User: A histidine on the target, a YaaA family protein, sits where both helices of an 89-residue minibinder meet its surface. What holds this interface together?

Target sequence: MKTIILIPPSEGKAEGGHNTPLKAVSGITADLIEAIKDADPKKLYGLKEKALEKAIATNKEVLNSETMPAIERYTGVVYDAIDYQTLKNKSDFDKKVSIVSGLFGLVSPTDLIPNYRLKIDKLKAAKLWIDSNSEQLKDKFVIDLLPQAHRKAVKYENGIEVEFVLKKAGKKMPAGHQGKHIKGRFVRWLIENNITDPKQFKDFEEDGYKWTGEVFLKEV

Starting binder: VLVVHEFDVSLEGLTPAQRRALQNLAEDLIREGGTDVELLPSGNPNINRYRASKEVPDDDDDIFAQQQDFAFVERWLKDVARRTARANQ

This is the structural model for those sequences.
């Protein structure tokens, strides 16, 4: 049974690209692009002023802007912590990692994508993608590092949900960006050490997180 | 309760394109965590001054967690800027 590691996309994305624009798309992606055109931008993006204008412009040009590999496009905390450029086994990363995009569905690290703005919980994207995404995950062992919003876009028979839990005096607390950082470190560790069996997760200890058998737990 | 964190990031050694990329990264923090991050006047073109803020429940644990998250944000943005400047040397 082959292993797939599911990670979220990043709101932070590199600008530009060095590969040919998409020009045309079909299926669910095409439907979503049309729905974006019809949506109220303020409600869709939840942004103000220059950030709102930038998001509108980005999606308006989504088919005509240059592309780059998804692993280069996403620049947020998770992706910075993965540090793809220094991975010794990029080929294994490229085969095992799948990114759950609201606009494109399951995306390989090497897939050429433009800059875009669409959260998975907008325009019913999770509902639109779940059947297609789930078909691709059938017969896989899934290491699921997705946030709850993205988990609504996938279904799998075999896998494990991995959560990084922060507690103070027994009370669960939001991990914030630290939680995204450790998630990226964990993905890097899985790839660099060829880890596919959850029995080995206890060997990952960083930033005070330790595997309990069910979650990674940090006490503060 | 409004938790606020202000900090400076040096832009020394960054190209104009790199400065724009850093600003875009800072703005994207708002999208990921519900955090409001804004650029304040600094009086120095080589310094970005940020004010990060977020409403959290009025509870010592939630306030502490948010303060720790803002400390991470500051360290992360400073580290990105430093790594970027270093790569240009």
């Amino acid at each position: 049974m082959k292993t797939i590691i599911l990670i979220p996309p990043s709101e932070g994305k590199a600008e530009g690209g060095h590969n040919t624009p998409l020009k045309a798309v079909s299926g669910i992606t095409a439907d979503l692009i049309e729905a974006i055109k019809d949506a109220d931008p303020k409600k869709l993006y939840g942004l103000k002023e220059k950030a709102l204008e930038k998001a509108i412009a980005t999606n308006k040009e989504v088919l005509n802007s240059e592309t780059m590999p998804a692993i280069e496009r996403y620049t947020g905390v998770v992706y910075d912590a993965i540090d793809y450029q220094t991975l010794k086994n990029k080929s294994d990363f490229d085969k095992k990692v799948s990114i759950v995009s609201g606009l494109f569905g399951l995306v390989s690290p090497t897939d050429l994508i433009p800059n875009y703005r669409l959260k998975i919980d907008k325009l019913k994207a999770a509902k639109l993608w779940i059947d297609s995404n789930s078909e691709q995950l059938k017969d896989k062992f899934v290491i699921d590092l997705l946030p709850q919003a993205h988990r609504k876009a996938v279904k799998y028979e075999n896998g494990i949900e991995v959560e990084f839990v922060l507690k103070k005096a027994g009370k669960k607390m939001p991990a914030g960006h630290q939680g995204k950082h450790i998630k990226g470190r964990f993905v890097r560790w899985l790839i660099e050490n060829n880890i596919t069996d959850p029995k080995q997760f206890k060997d990952f200890e960083e930033d005070g997180y330790k595997w309990t058998g069910e979650v990674f737990l940090k006490e503060v | 309760v409004l938790v606020v964190h202000e900090f400076d990031v040096s832009l020394e050694g960054l190209t104009p394109a790199q400065r724009r990329a850093l600003q875009n990264l800072a703005e994207d923090l708002i999208r990921e965590g519900g955090t409001d991050v804004e650029l304040l006047p600094s009086g120095n073109p080589n310094i970005n001054r940020y004010r990060a803020s977020k409403e959290v429940p009025d509870d010592d644990d939630d306030i502490f967690a948010q303060q720790q998250d803002f400390a991470f944000v500051e360290r992360w943005l400073k580290d990105v800027a430093r790594r970027t400047a270093r790569a240009n040397q």

Advisor: That is the target's His177, touched by the binder's Leu29 from helix 1 and Asp69, Phe72 and Val73 from helix 2. Salt bridges and hydrogen bonds lie farther out. The structures and all effects on binding are a prediction model's presumably reasonable guesses, and none is measured. Each candidate is compared with the template, meaning the best design so far.

User: What does F72S do? In the template, Phe72 rests against the target's Val77, His177, Gln178 and His181.

Advisor: It is predicted to be severely damaging. No reliable placement of the binder emerges, so there are no new contacts to read. Presumably a small, polar serine cannot replace the broad face of the ring.

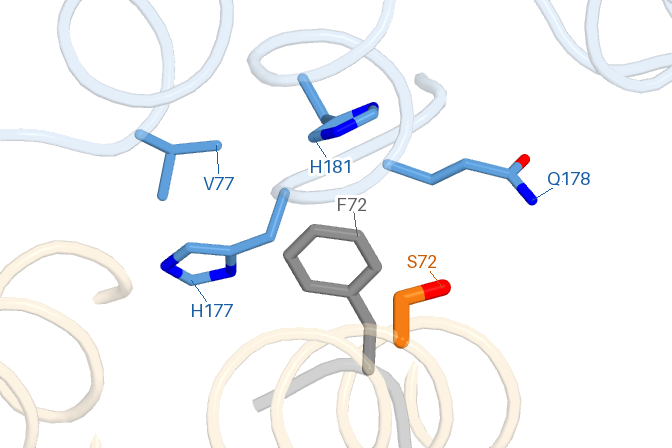
F72S, with the old side chain in gray, the new one in orange, and the target's Val77, His177, Gln178 and His181 in blue. Here and below, any dashes link polar atoms that lie close in one sampled model; a bond that most other predictions lack is treated as absent in the text.

User: The binder's Glu32, in a loop, touches the target's Glu11 and forms a salt bridge with Lys180. How does E32Y fare?

Advisor: It ranks about level with the template, which stays. Tyrosine lies against Lys180, perhaps making up for the lost charge pair, while the binder's Asp28 loses contact with the target's Glu11.

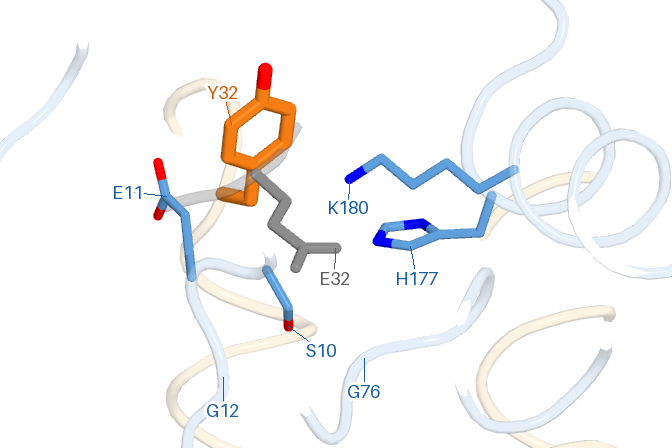
E32Y among target residues including Glu11, His177 and Lys180.

User: And D69W? The binder's Asp69 sits against the target's Gly176 and His177, hydrogen bonding to both the backbone and side chain of that histidine.

Advisor: This candidate ranks far worse, and its bound arrangement is too uncertain to interpret. Tryptophan probably cannot fit so near the target's backbone, and it lacks the oxygens with which aspartate accepts hydrogen bonds.

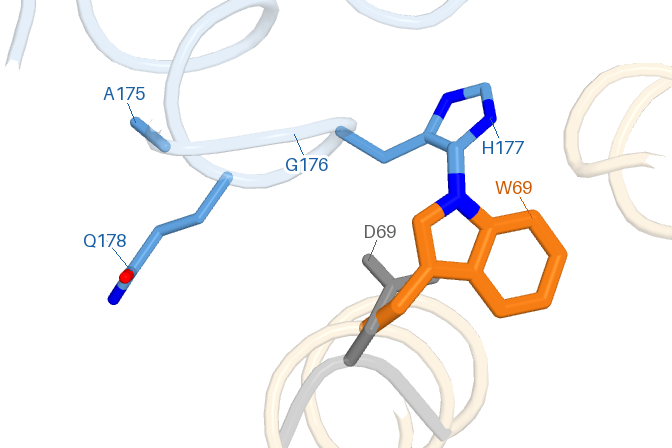
D69W beside the target's Ala175, Gly176, His177 and Gln178.

User: What about E32R, which reverses the charge next to the target's Glu11 and Lys180?

Advisor: The mutation is predicted to be damaging. Arginine forms a salt bridge with Glu11 but also brings a positive charge close to Lys180. That repulsion may outweigh the new pairing.

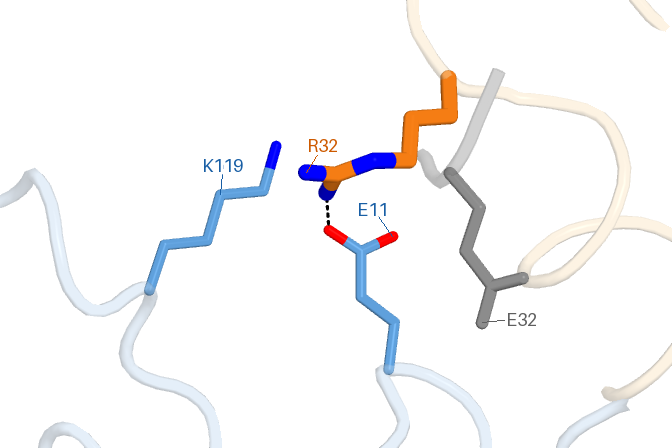
E32R with the target's Glu11 and Lys119, the old binder overlaid on the new pose.

User: F72M puts a flexible chain where the ring meets the target's Val77, His177, Gln178 and His181. What happens?

Advisor: It ranks worse. Methionine still reaches His177, Gln178 and His181 but misses Val77, which suggests that being hydrophobic is not enough to match the ring.

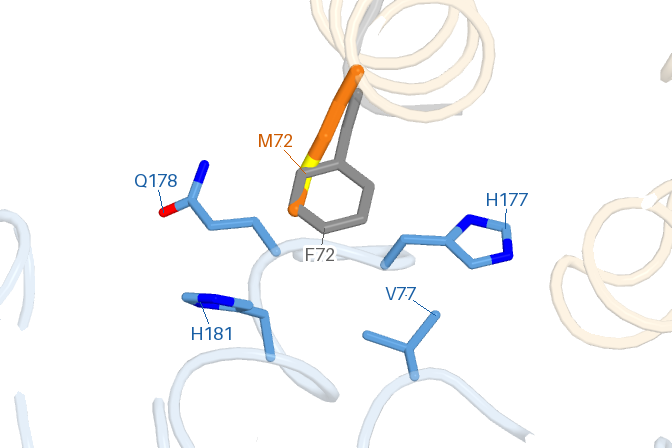
F72M shown with the target's Val77, His177, Gln178 and His181.

User: On binder helix 1, Asn24 hydrogen bonds to the target's Glu15 and Lys54. What comes of N24H?

Advisor: It is predicted to be tolerated, without displacing the template. Histidine keeps the bond to Lys54 and exchanges Glu15 for the backbone of the target's Lys13, apparently an even trade.

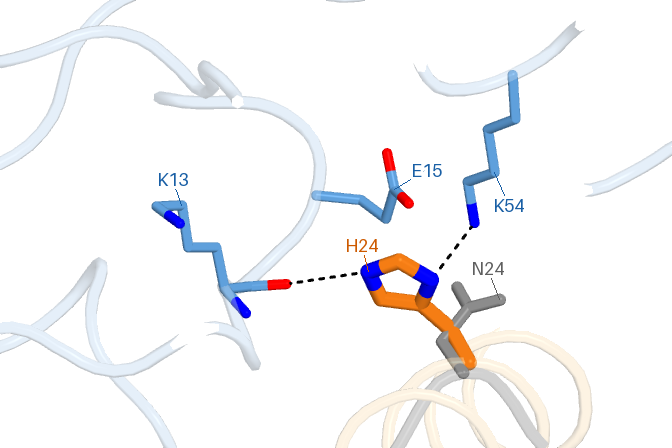
N24H near the target's Lys13, Glu15 and Lys54.

User: And N24T, at the same asparagine linking the target's Glu15 and Lys54?

Advisor: The ranking is essentially unchanged. Threonine bonds only to Lys54, and elsewhere the binder's Asp61 loses contact with the target's Met173. Both mutations at position 24 give up Glu15, so that bond seems dispensable.

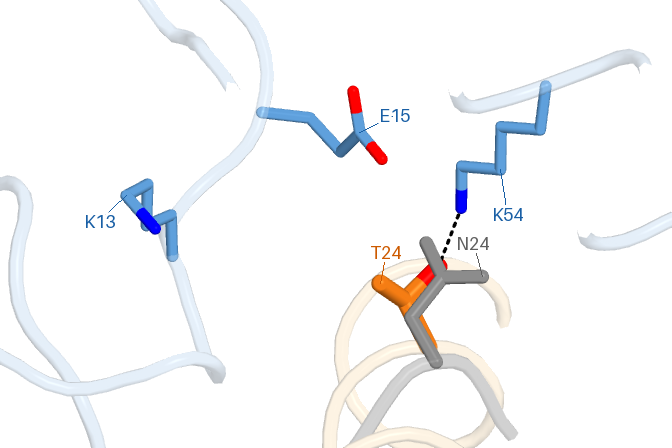
N24T alongside the target's Lys13, Glu15 and Lys54.

User: How does F72Q compare, with an amide replacing the ring against the target's Val77, His177, Gln178 and His181?

Advisor: It ranks far worse. Glutamine only grazes Gln178, and the binder's Asp28 comes away from the target's Glu11. A flexible polar chain is likely a poor substitute for aromatic packing here.

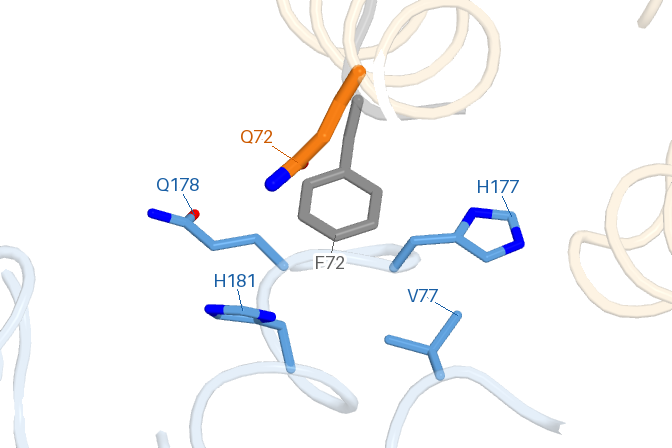
F72Q and the target's Val77, His177, Gln178 and His181.

User: E32N shortens and neutralizes the glutamate that touches the target's Glu11 and pairs with Lys180. Where does it rank?

Advisor: About the same as the template, which is still the starting design. Asparagine leaves both partners and hydrogen bonds to the target's Lys119. Taken with tyrosine and arginine, this suggests that the salt bridge is optional but a positive charge is unwelcome.

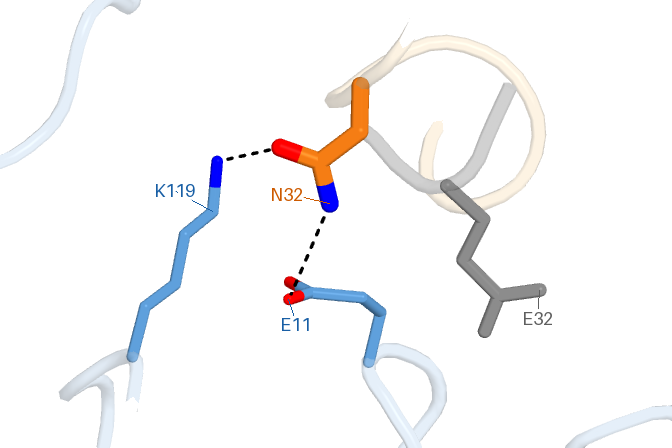
E32N with the target's Glu11 and Lys119, the old binder superimposed on the new pose.

User: Phe64, on binder helix 2, only brushes the target's Lys168. What does F64W do?

Advisor: It is predicted to be advantageous, and this candidate becomes the template. Tryptophan settles against the target's strand residues Lys168 and Val220, and the binder's Ala65 gains contact with the target's Pro174. The larger ring probably spans a gap, reaching the valine and the hydrocarbon part of the lysine.

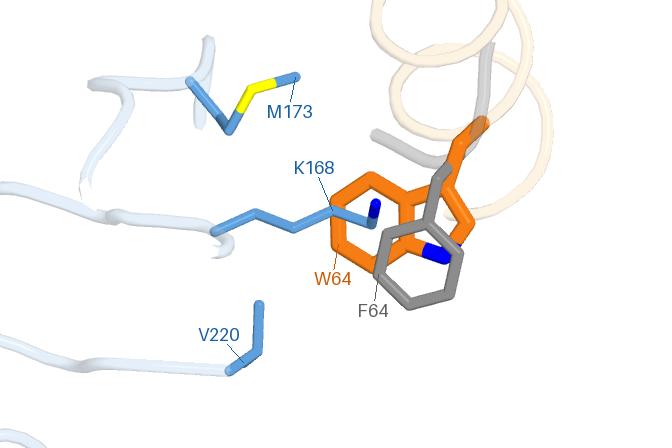
F64W next to the target's Lys168, Met173 and Val220.

User: With Trp64 carried forward, Asp28 on binder helix 1 lies against the target's Gly12. What about D28S?

Advisor: The mutation is predicted to be tolerated, but is not kept. Serine makes only glancing contact with the target's Glu11 and Gly12, so the aspartate's charge and packing seem to contribute little.

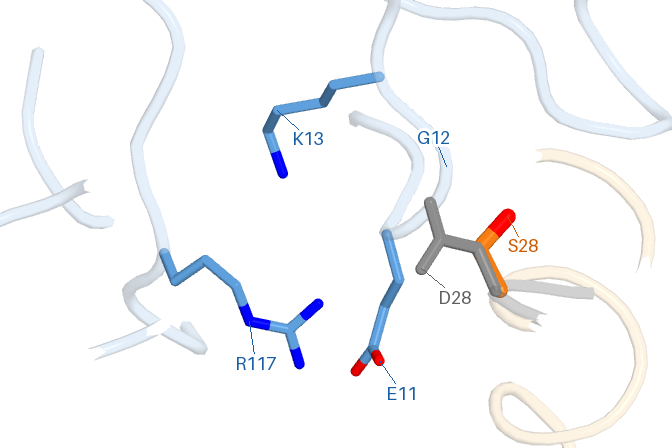
D28S with the target's Glu11, Gly12, Lys13 and Arg117.

User: F72L offers a branched hydrophobic side chain to the ring's target partners, Val77, His177, Gln178 and His181. How does it do?

Advisor: This candidate ranks far worse. Leucine retains His177 and Gln178 but loses Val77 and His181. The binder's Leu25 and Ala65 also part from the target's Thr75 and Pro174, respectively. Leucine may lack the reach and flat shape that seat the binder here.

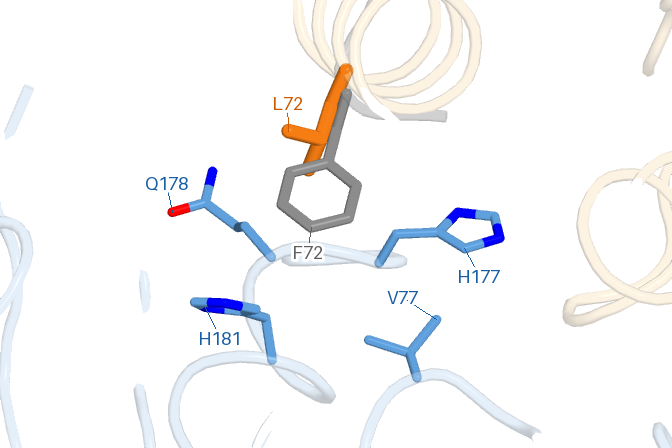
F72L beside the target's Val77, His177, Gln178 and His181.

User: Early in binder helix 2, Asp61 forms salt bridges with the target's Lys168 and Lys171 and touches Met173. What follows from D61P?

Advisor: It ranks roughly level, so the template stands. Proline keeps Met173 and loses the salt bridges, but the binder's Asp62 now pairs with Lys171, which may compensate. Elsewhere, the binder's Asn24 and Arg31 gain packing against the target's Lys54 and Leu47, while its Leu25, Asp28 and Ala65 lose theirs.

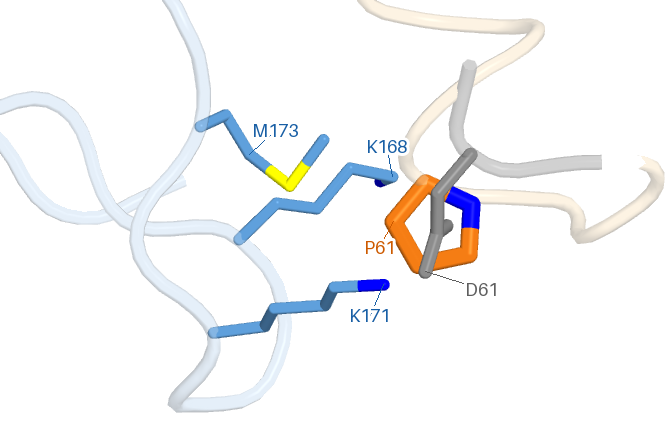
D61P near the target's Lys168, Lys171 and Met173.

User: And F72A, which leaves a methyl group where the ring meets the target's Val77, His177, Gln178 and His181?

Advisor: It is predicted to be damaging. Alanine has no consistent contact with the target. The binder's Asp61 gains packing against the target's Lys171, while its Leu25 leaves the target's Thr75. Losing the ring is the likely cost, though the contacts do not explain why alanine suffers less than leucine.

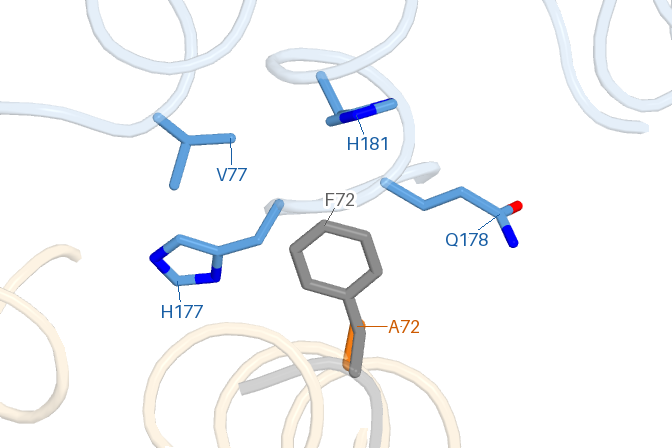
F72A with the target's Val77, His177, Gln178 and His181.

User: In the template, Asp69 touches the target's His177 and hydrogen bonds to its backbone and side chain. What does D69S change?

Advisor: The candidate ranks far worse. Serine keeps the bond to the histidine side chain but loses the backbone bond and the packing. Together with D69W, this points to a need for aspartate's particular length and forked, charged end.

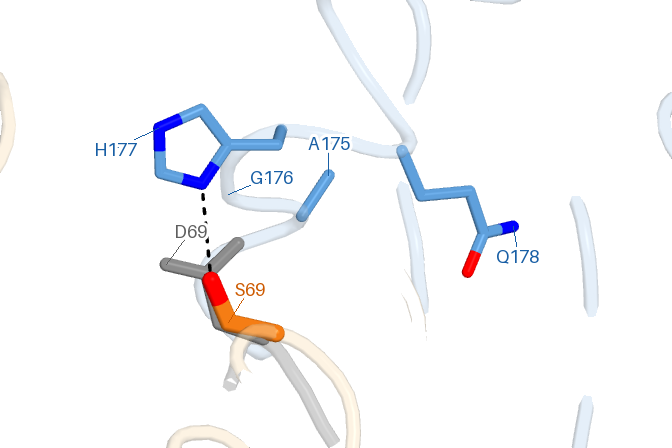
D69S alongside the target's Ala175, Gly176, His177 and Gln178.

User: Leu29, on binder helix 1, leans on the target's His177 and hydrogen bonds to it through its own backbone. How does L29T fare?

Advisor: It ranks better and becomes the template. Threonine keeps both interactions, while the binder's Leu25 loses contact with the target's Thr75. These contacts do not explain the gain, although a smaller, more polar side chain might sit more comfortably beside the histidine.

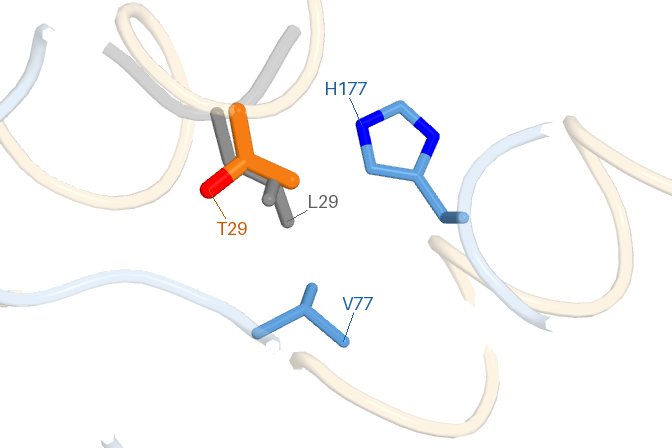
L29T next to the target's Val77 and His177.

User: Which design is best overall?

Advisor: The one carrying F64W and L29T, which ranks far better than the start and has a confidently predicted interface.

Its sequence: VLVVHEFDVSLEGLTPAQRRALQNLAEDTIREGGTDVELLPSGNPNINRYRASKEVPDDDDDIWAQQQDFAFVERWLKDVARRTARANQ

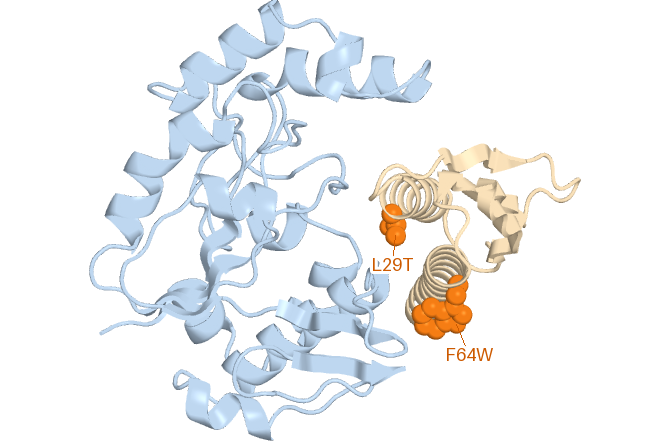
The whole final complex, with the target in pale blue, the binder in pale orange, and side chains that differ from the start as orange spheres.

User: What does this target want from a binder?

Advisor: The predictions favor an interface centered on the target's His177. They call for aspartate at binder position 69, bonding to that histidine's backbone and side chain, and phenylalanine at 72, covering the target's Val77, His177, Gln178 and His181. They also prefer tryptophan at 64, reaching the target's Lys168 and Val220, and threonine over leucine at 29.

The binder's Val73 also touches His177, its Trp76 and Arg83 engage the target's Asp80, and its Asp59 pairs with the target's Lys171, but no candidate tests their importance. Binder positions 24, 28, 32 and 61 look more forgiving, as each can shed a contact at little predicted cost.

The predictions argue against arginine at 32, near the target's Lys180, and above all against replacing the binder's Asp69 or Phe72, where every substitute tried ranks worse.